# Mutating a nanobody against Mycobacterium tuberculosis VapC1

The starting design was a 123-residue nanobody (VHH) modelled against the ribonuclease VapC1. Its CDR2 and framework lay on a helical face of the target, while CDR3 reached across to a neighbouring strand.

Target sequence: MDECVVDAAAVVDALAGKGASAIVLRGLLKESISNAPHLLDAEVGHALRRAVLSDEISEEQARAALDALPYLIDNRYPHSPRLIEYTWQLRHNVTFYDALYVALATALDVPLLTGDSRLAAAPGLPCEIKLVR

Starting nanobody: QVQLQESGGGLVQPGGSLRLSCAASGDTFSKLIMGWYRQAPGHQRELVAVKFRLYGTIYTESVKGRFTISRDNARKMVYLQMNSLKPEDTAVYYCNAFILSGARLRVEEYDYWGQGTQVTVSS

Co-folded model of the target and the binder:
Amino acid sequence: MDECVVDAAAVVDALAGKGASAIVLRGLLKESISNAPHLLDAEVGHALRRAVLSDEISEEQARAALDALPYLIDNRYPHSPRLIEYTWQLRHNVTFYDALYVALATALDVPLLTGDSRLAAAPGLPCEIKLVR
Amino acid sequence: QVQLQESGGGLVQPGGSLRLSCAASGDTFSKLIMGWYRQAPGHQRELVAVKFRLYGTIYTESVKGRFTISRDNARKMVYLQMNSLKPEDTAVYYCNAFILSGARLRVEEYDYWGQGTQVTVSS
């Protein structure tokens, strides 16, 4: 896999996870060109906030993850009218947030890297899904 | 640069079929996302179908099961097979070619449009 789109759950796992999937994800992202919509940064920040407030991670771990995030993902994409148009067409298949990542992966003609088995199992998606758990 | 020329429009009865063709000229056809859009009088232009390079196809909901987009990379052609046509399908149909590319500091989008071909489904 030379290039991918990566979703927020996978990025949080890569940045702050301690299991086997985190190790695999960090390796995959190191060896590939990674892409995401700008939404990624807000979703990662939100997930880290929740993890700190629920005592799943320390404030120091969340800060380290936030500091690393700009360097983990190579390319960021605005939510242009064309991307939103593609995203909207997928509204019956997945949530709008998930559809944004799917639409970007489809438009770039690259796989979507995810840890979400529900997304990986969703029917009718126009891009390849690579599940890492 | 990409130039697009549509053909195959016309007048058809409800329930009939038409096949639209789009010839692309210029370099880089293999990088293009090819699509069909339509605009009826008094309405905004809407996506009908999009064919991506290697994966997947997107259709607007109202045409699913009735329309099929296909592409021939060797001939630089895109087709829209329209079956079970309805009066609501009456519109000017436009071929579109699109490229999305990205870099850390800026993203570039390139859009190319044909002149359009009229499809009329008379009741």

Numbering runs sequentially along each chain, without an antibody scheme. Binder L47, V50, F52, I58 and F98 surrounded target Y86, while binder Y37, N96 and D111 made polar contacts with target R82. Binder L100 and V107 rested on target Y77. At the edges, binder R53 and R104 formed salt bridges with target D109 and D74, respectively.

All structures and binding outcomes here were computed predictions, not measurements.

## 1. F98W/L100M

In the model, F98W/L100M appeared to leave the nanobody worse at binding VapC1. In CDR3, W98 kept phenylalanine's contacts with target R82 and Y86 and also reached A107, while M100 lay against target Y77 and L108 as leucine had. The contacts did not explain the decline, and neither mutation was tested alone.

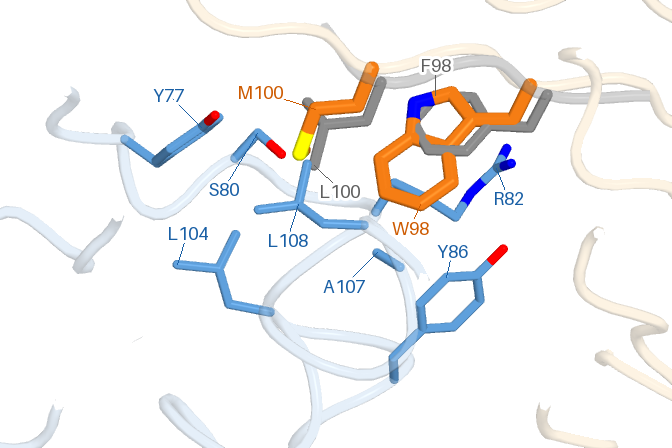
F98W/L100M near target Y77, R82, Y86 and L108, with old side chains gray, new ones orange and target residues blue. In every panel, a dashed line is a polar contact in that particular model; the text follows the consensus of the predictions, so the two can differ.

## 2. I58M/S101G

The nanobody carrying I58M/S101G was predicted to outperform the starting design. In CDR2, M58 retained isoleucine's packing with target Y86 and Q89 and added L90, plausibly because methionine reaches farther. CDR3 position 101 only grazed the target before and after.

Elsewhere, binder I33 gained contact with target Y86, while binder Y37 and N96 lost hydrogen bonds to target E85 and R82, respectively. The credit could not be divided, and both mutations were carried forward.

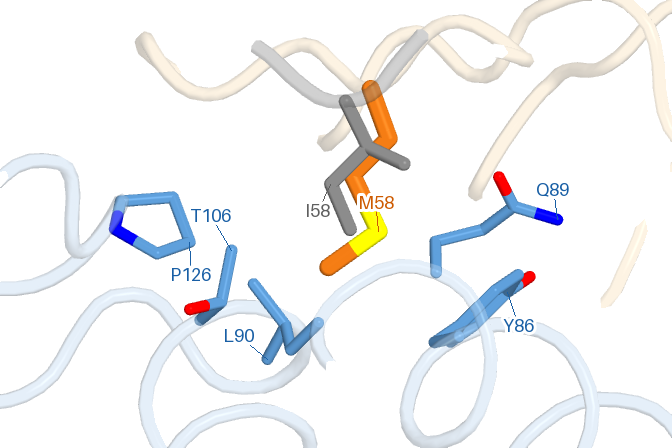
I58M beside target Y86, Q89 and L90.

## 3. L105G

The predicted affinity with L105G exceeded that of the best design so far. This CDR3 leucine had only brushed target N75, whereas glycine hydrogen-bonded to it through the backbone. Binder A103 gained a backbone hydrogen bond to the same residue, and binder V107 settled against target N75 and Y77. Glycine's conformational freedom probably let the loop fit the strand more closely. The mutation was kept.

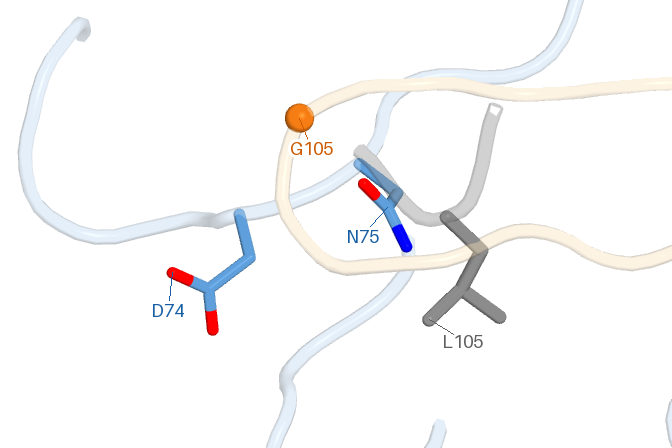
L105G near target D74 and N75, with the old binder laid onto the new pose.

## 4. G105Y

The G105Y variant, set against the best design so far, was a weaker predicted binder. Tyrosine gave up the backbone hydrogen bond to target N75 and found no stable contact in return. Binder D111 and W113 also stopped packing against target R82. This fitted the idea that position 105 needed backbone freedom more than bulk.

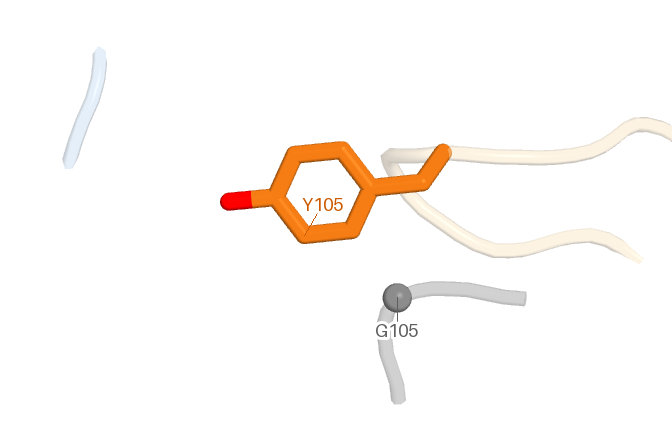
G105Y with the old binder laid onto the new pose and no target residue close enough to draw.

## 5. G102A

G102A appeared to leave modelled binding about the same. The added methyl turned a glancing CDR3 contact into packing with target N75 and Y77. However, binder A103 lost its hydrogen bond to target N75, and binder R104 lost its salt bridge to target D74. Gains and losses may have cancelled, and G102 stayed.

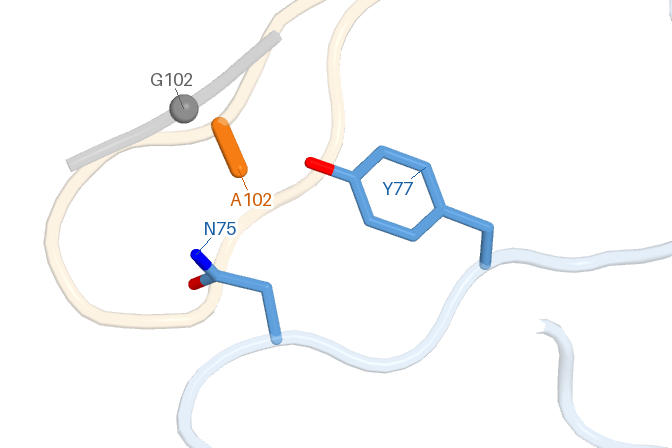
G102A beside target N75 and Y77.

## 6. N96W/V107W

With N96W/V107W, the nanobody was predicted to fall far short of the best design so far. In CDR3, N96 had sat at the fringe of target R82, and V107 had lain against target N75 and Y77. The variant could not be placed reliably, so its contacts were unknown. Two tryptophans may simply have been too bulky, though either could have been responsible.

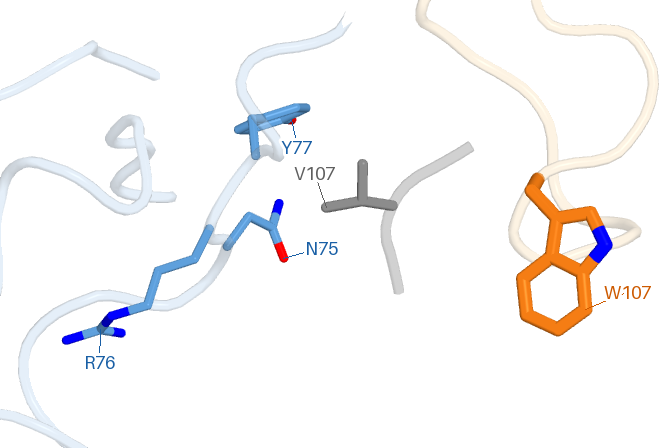
V107W near target N75, R76 and Y77, with the variant laid onto the earlier design's pose.

## 7. F98Y

The computed affinity with F98Y roughly equalled that of the best design so far. Tyrosine preserved the ring's packing with target R82 and Y86 and added a hydrogen bond to S80. A polar group must shed water to make such a bond, which may explain the lack of a net gain. F98 was retained.

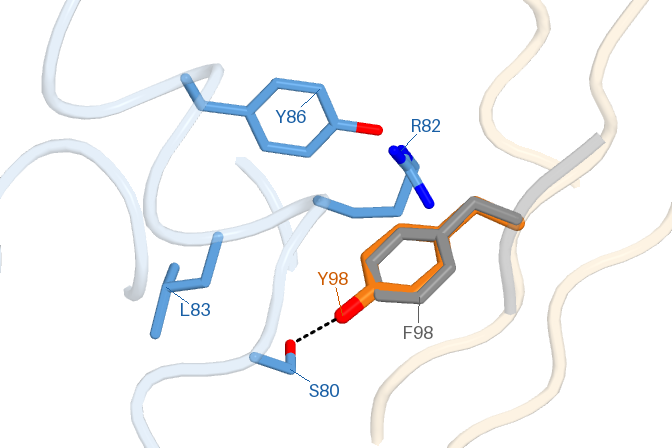
F98Y among target S80, R82, L83 and Y86.

## 8. F52L

The F52L variant was a far weaker predicted binder than the best design so far. This CDR2 phenylalanine had spanned target Y86, T106 and A107, but leucine held only T106. Binder M58 also lost target Q89 and L90, and binder F98 lost target Y86. The broad ring seemed to help seat its neighbours in a way that a smaller hydrophobic side chain could not.

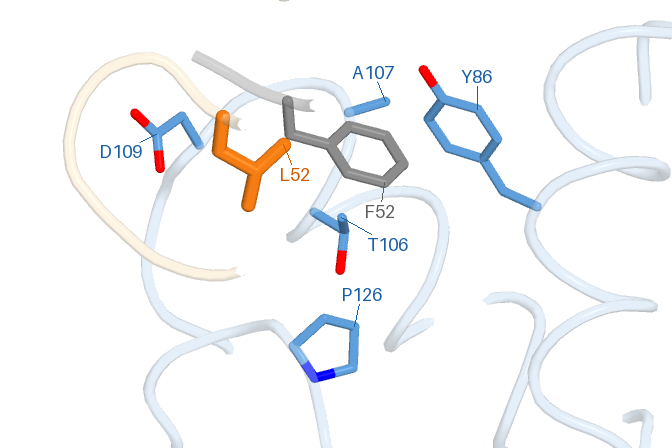
F52L near target Y86, T106 and A107.

## 9. Y59D/F98G

In the model, Y59D/F98G left the nanobody worse at binding. CDR2 position 59 only skimmed target Q89 with either residue. Glycine at 98 lost the packing with target R82 and Y86, and binder L47 lost its hold on that tyrosine too. A new salt bridge from binder E109 to target R82 apparently did not compensate. The missing ring was the likelier cause, although the pair did not isolate it.

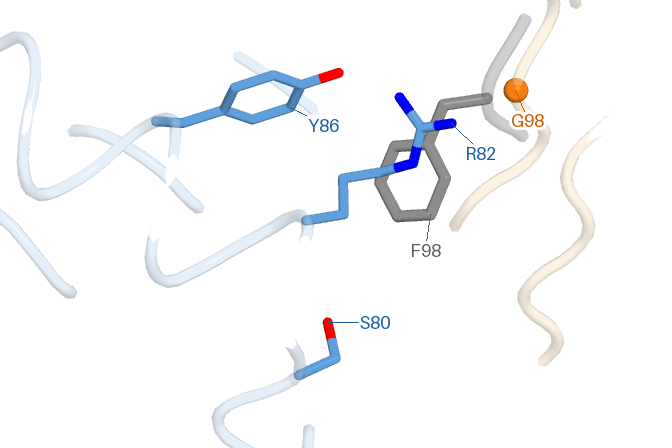
F98G beside target S80, R82 and Y86.

## 10. G56A

The nanobody carrying G56A outperformed the best design so far in predicted binding. This CDR2 glycine had lightly touched target P126, and alanine added only a faint contact with target T106. Meanwhile, binder A103 lost its backbone hydrogen bond to target N75. These contacts did not explain the gain, though alanine may have steadied the loop. G56A was carried forward.

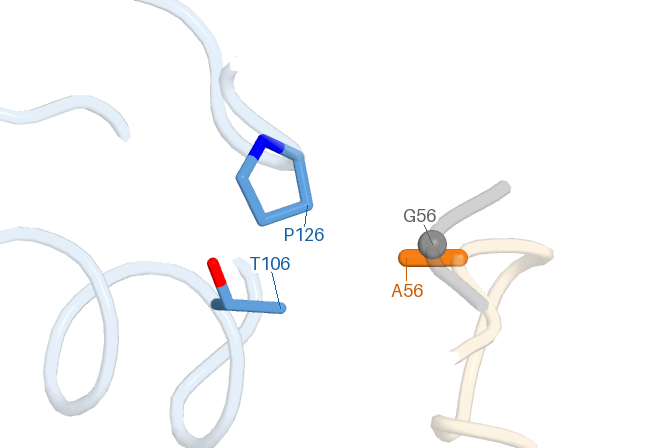
G56A near target T106 and P126.

## 11. A103E

The predicted affinity with A103E trailed that of the best design so far. Alanine had made little contact with target N75, while glutamate hydrogen-bonded to target H38 and paired backbone to backbone with target R76. Partly burying a charge, or shifting CDR3 to make these bonds, may have cost more than they returned.

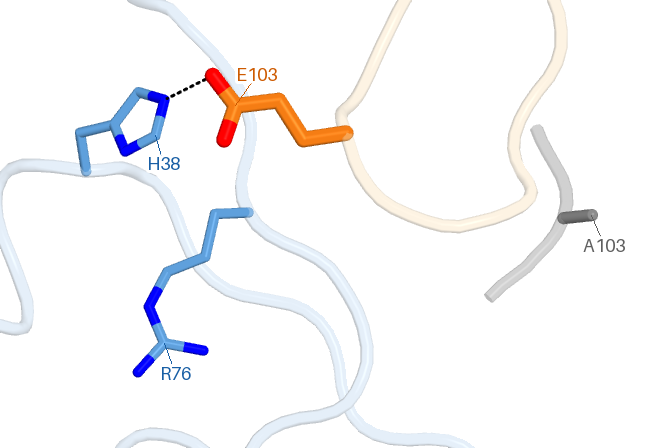
A103E near target H38 and R76, with the old binder laid onto the new pose.

## 12. A103S/R104G

The A103S/R104G variant came out as a weaker modelled binder than the best design so far. S103 gained a backbone hydrogen bond with target R76, but G104 gave up arginine's packing and salt bridge with target D74. Binder V107 also slipped off target N75. Losing the charge pair may have mattered, although G102A had lost it without a net penalty.

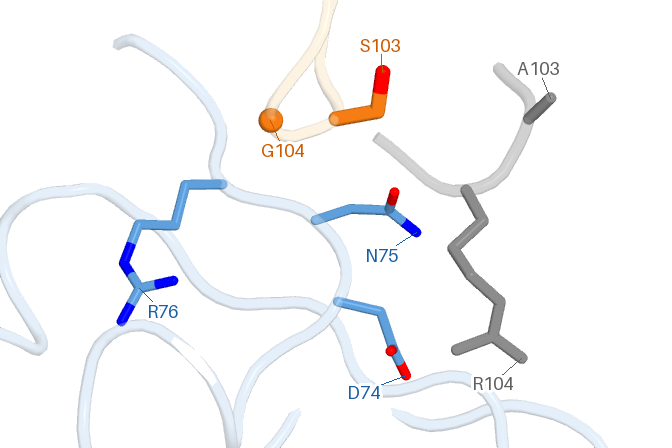
A103S/R104G near target D74, N75 and R76, with the old binder laid onto the new pose.

## 13. L100A/A103E

L100A/A103E appeared to make predicted binding far worse. Leucine had bridged target Y77 and L108, whereas alanine scarcely reached A107 and L108. E103 made a backbone hydrogen bond to target N75, and binder L47 and V50 lost packing with target Q89 and Y86, respectively. Since A103E alone had done less harm, shrinking the hydrophobic side chain at 100 probably deepened the loss.

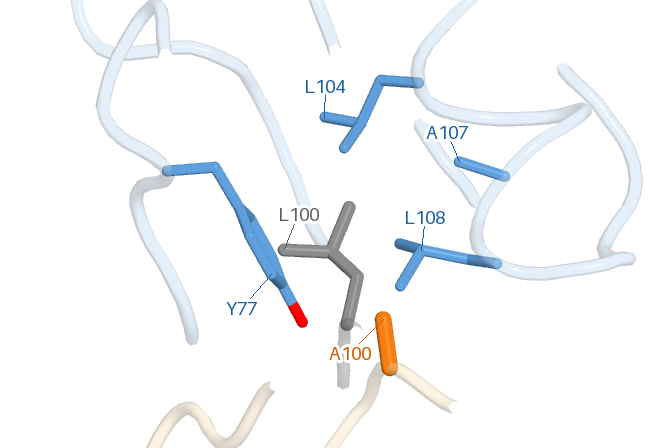
L100A among target Y77, L104, A107 and L108.

## 14. G105L

With G105L, the nanobody was predicted to underperform the best design so far by a wide margin. Restoring the original leucine removed the backbone hydrogen bond to target N75 and left this position without a lasting contact. Binder R104 and V107 also lost their grip on target D74 and N75, respectively. As with tyrosine, a large side chain seemed to disturb the loop's fit.

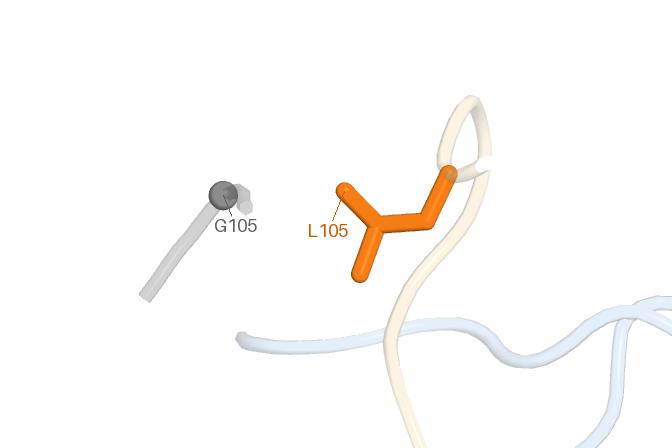
G105L with the old binder laid onto the new pose and no target residue within drawing range.

## 15. F98I

The computed affinity with F98I fell far below that of the best design so far. Isoleucine still met target R82 but lost Y86, and binder L47 came off that tyrosine as well. A branched aliphatic side chain was probably a poor substitute for a flat ring here. The contacts did not explain why the drop exceeded that of Y59D/F98G.

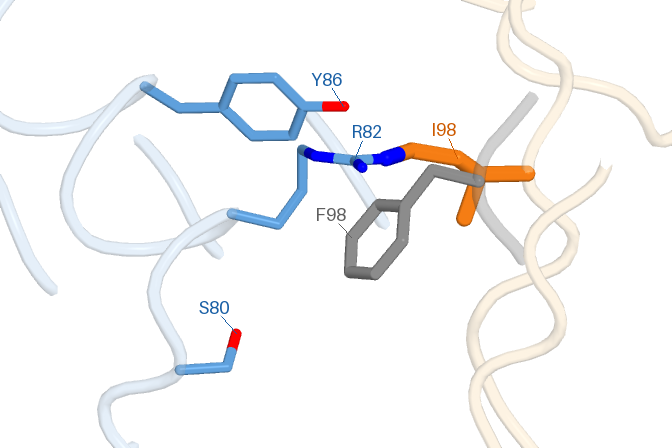
F98I beside target S80, R82 and Y86.

## 16. G102A/A103E

The G102A/A103E variant, compared with the best design so far, was expected to bind more weakly. Both positions had only grazed target N75. Now A102 lay against target N75 and Y77, while E103 engaged target H38 and the R76 backbone. In exchange, binder R104 lost its salt bridge to target D74, and binder G105 lost its hydrogen bond to target N75. The result agreed with the single mutations, one neutral and one harmful.

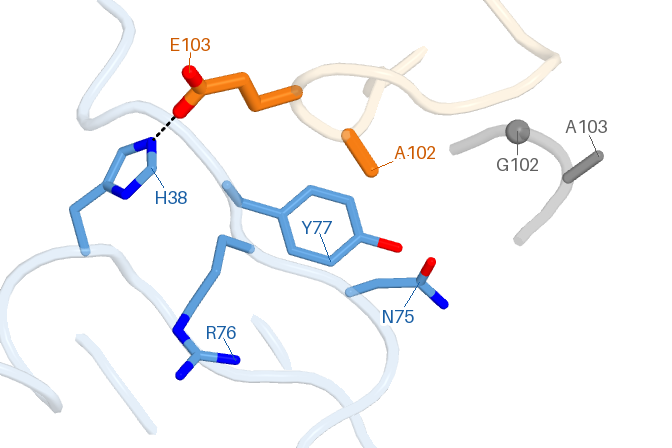
G102A/A103E near target H38, N75, R76 and Y77, with the old binder laid onto the new pose.

## The resulting design and what VapC1 favored

The best design overall carried G56A/I58M/S101G/L105G. It was predicted to bind far better than the start, with a confidently modelled interface.

Final nanobody: QVQLQESGGGLVQPGGSLRLSCAASGDTFSKLIMGWYRQAPGHQRELVAVKFRLYATMYTESVKGRFTISRDNARKMVYLQMNSLKPEDTAVYYCNAFILGGARGRVEEYDYWGQGTQVTVSS

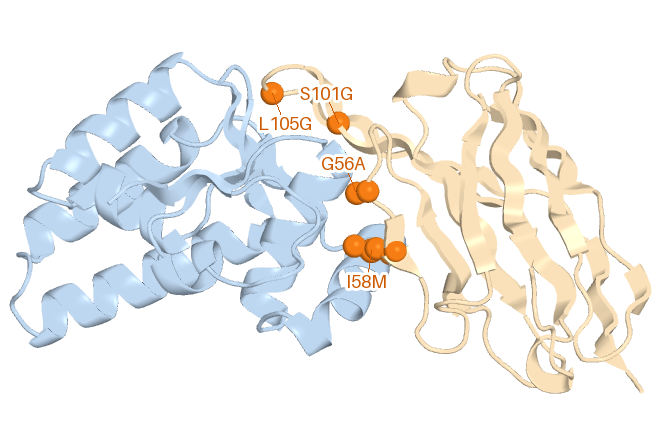
The final complex, with the target pale blue, the binder pale orange and side chains that differ from the start as orange spheres.

The predictions favored a hydrophobic cluster around target Y86, with phenylalanine at binder 52 and phenylalanine or tyrosine at 98, supported by binder L47, V50 and M58. Leucine at binder 100 covered target Y77 and L108, and binder Y37 and D111 supplied polar partners for target R82. Beyond that core, the model preferred alanine at binder 56 and glycine at 105, whose backbone met target N75. M58 and G101 were favored as a pair.

The changes to avoid, by these predictions, were aliphatic replacements for the rings at binder 52 and 98, large side chains at 105, glutamate at 103, paired tryptophans at 96 and 107, and probably a small residue at 100. Extra hydrogen bonds were an unreliable guide to predicted affinity, so the safer course was to preserve the aromatic core and leave CDR3 free to lie along the target's strand.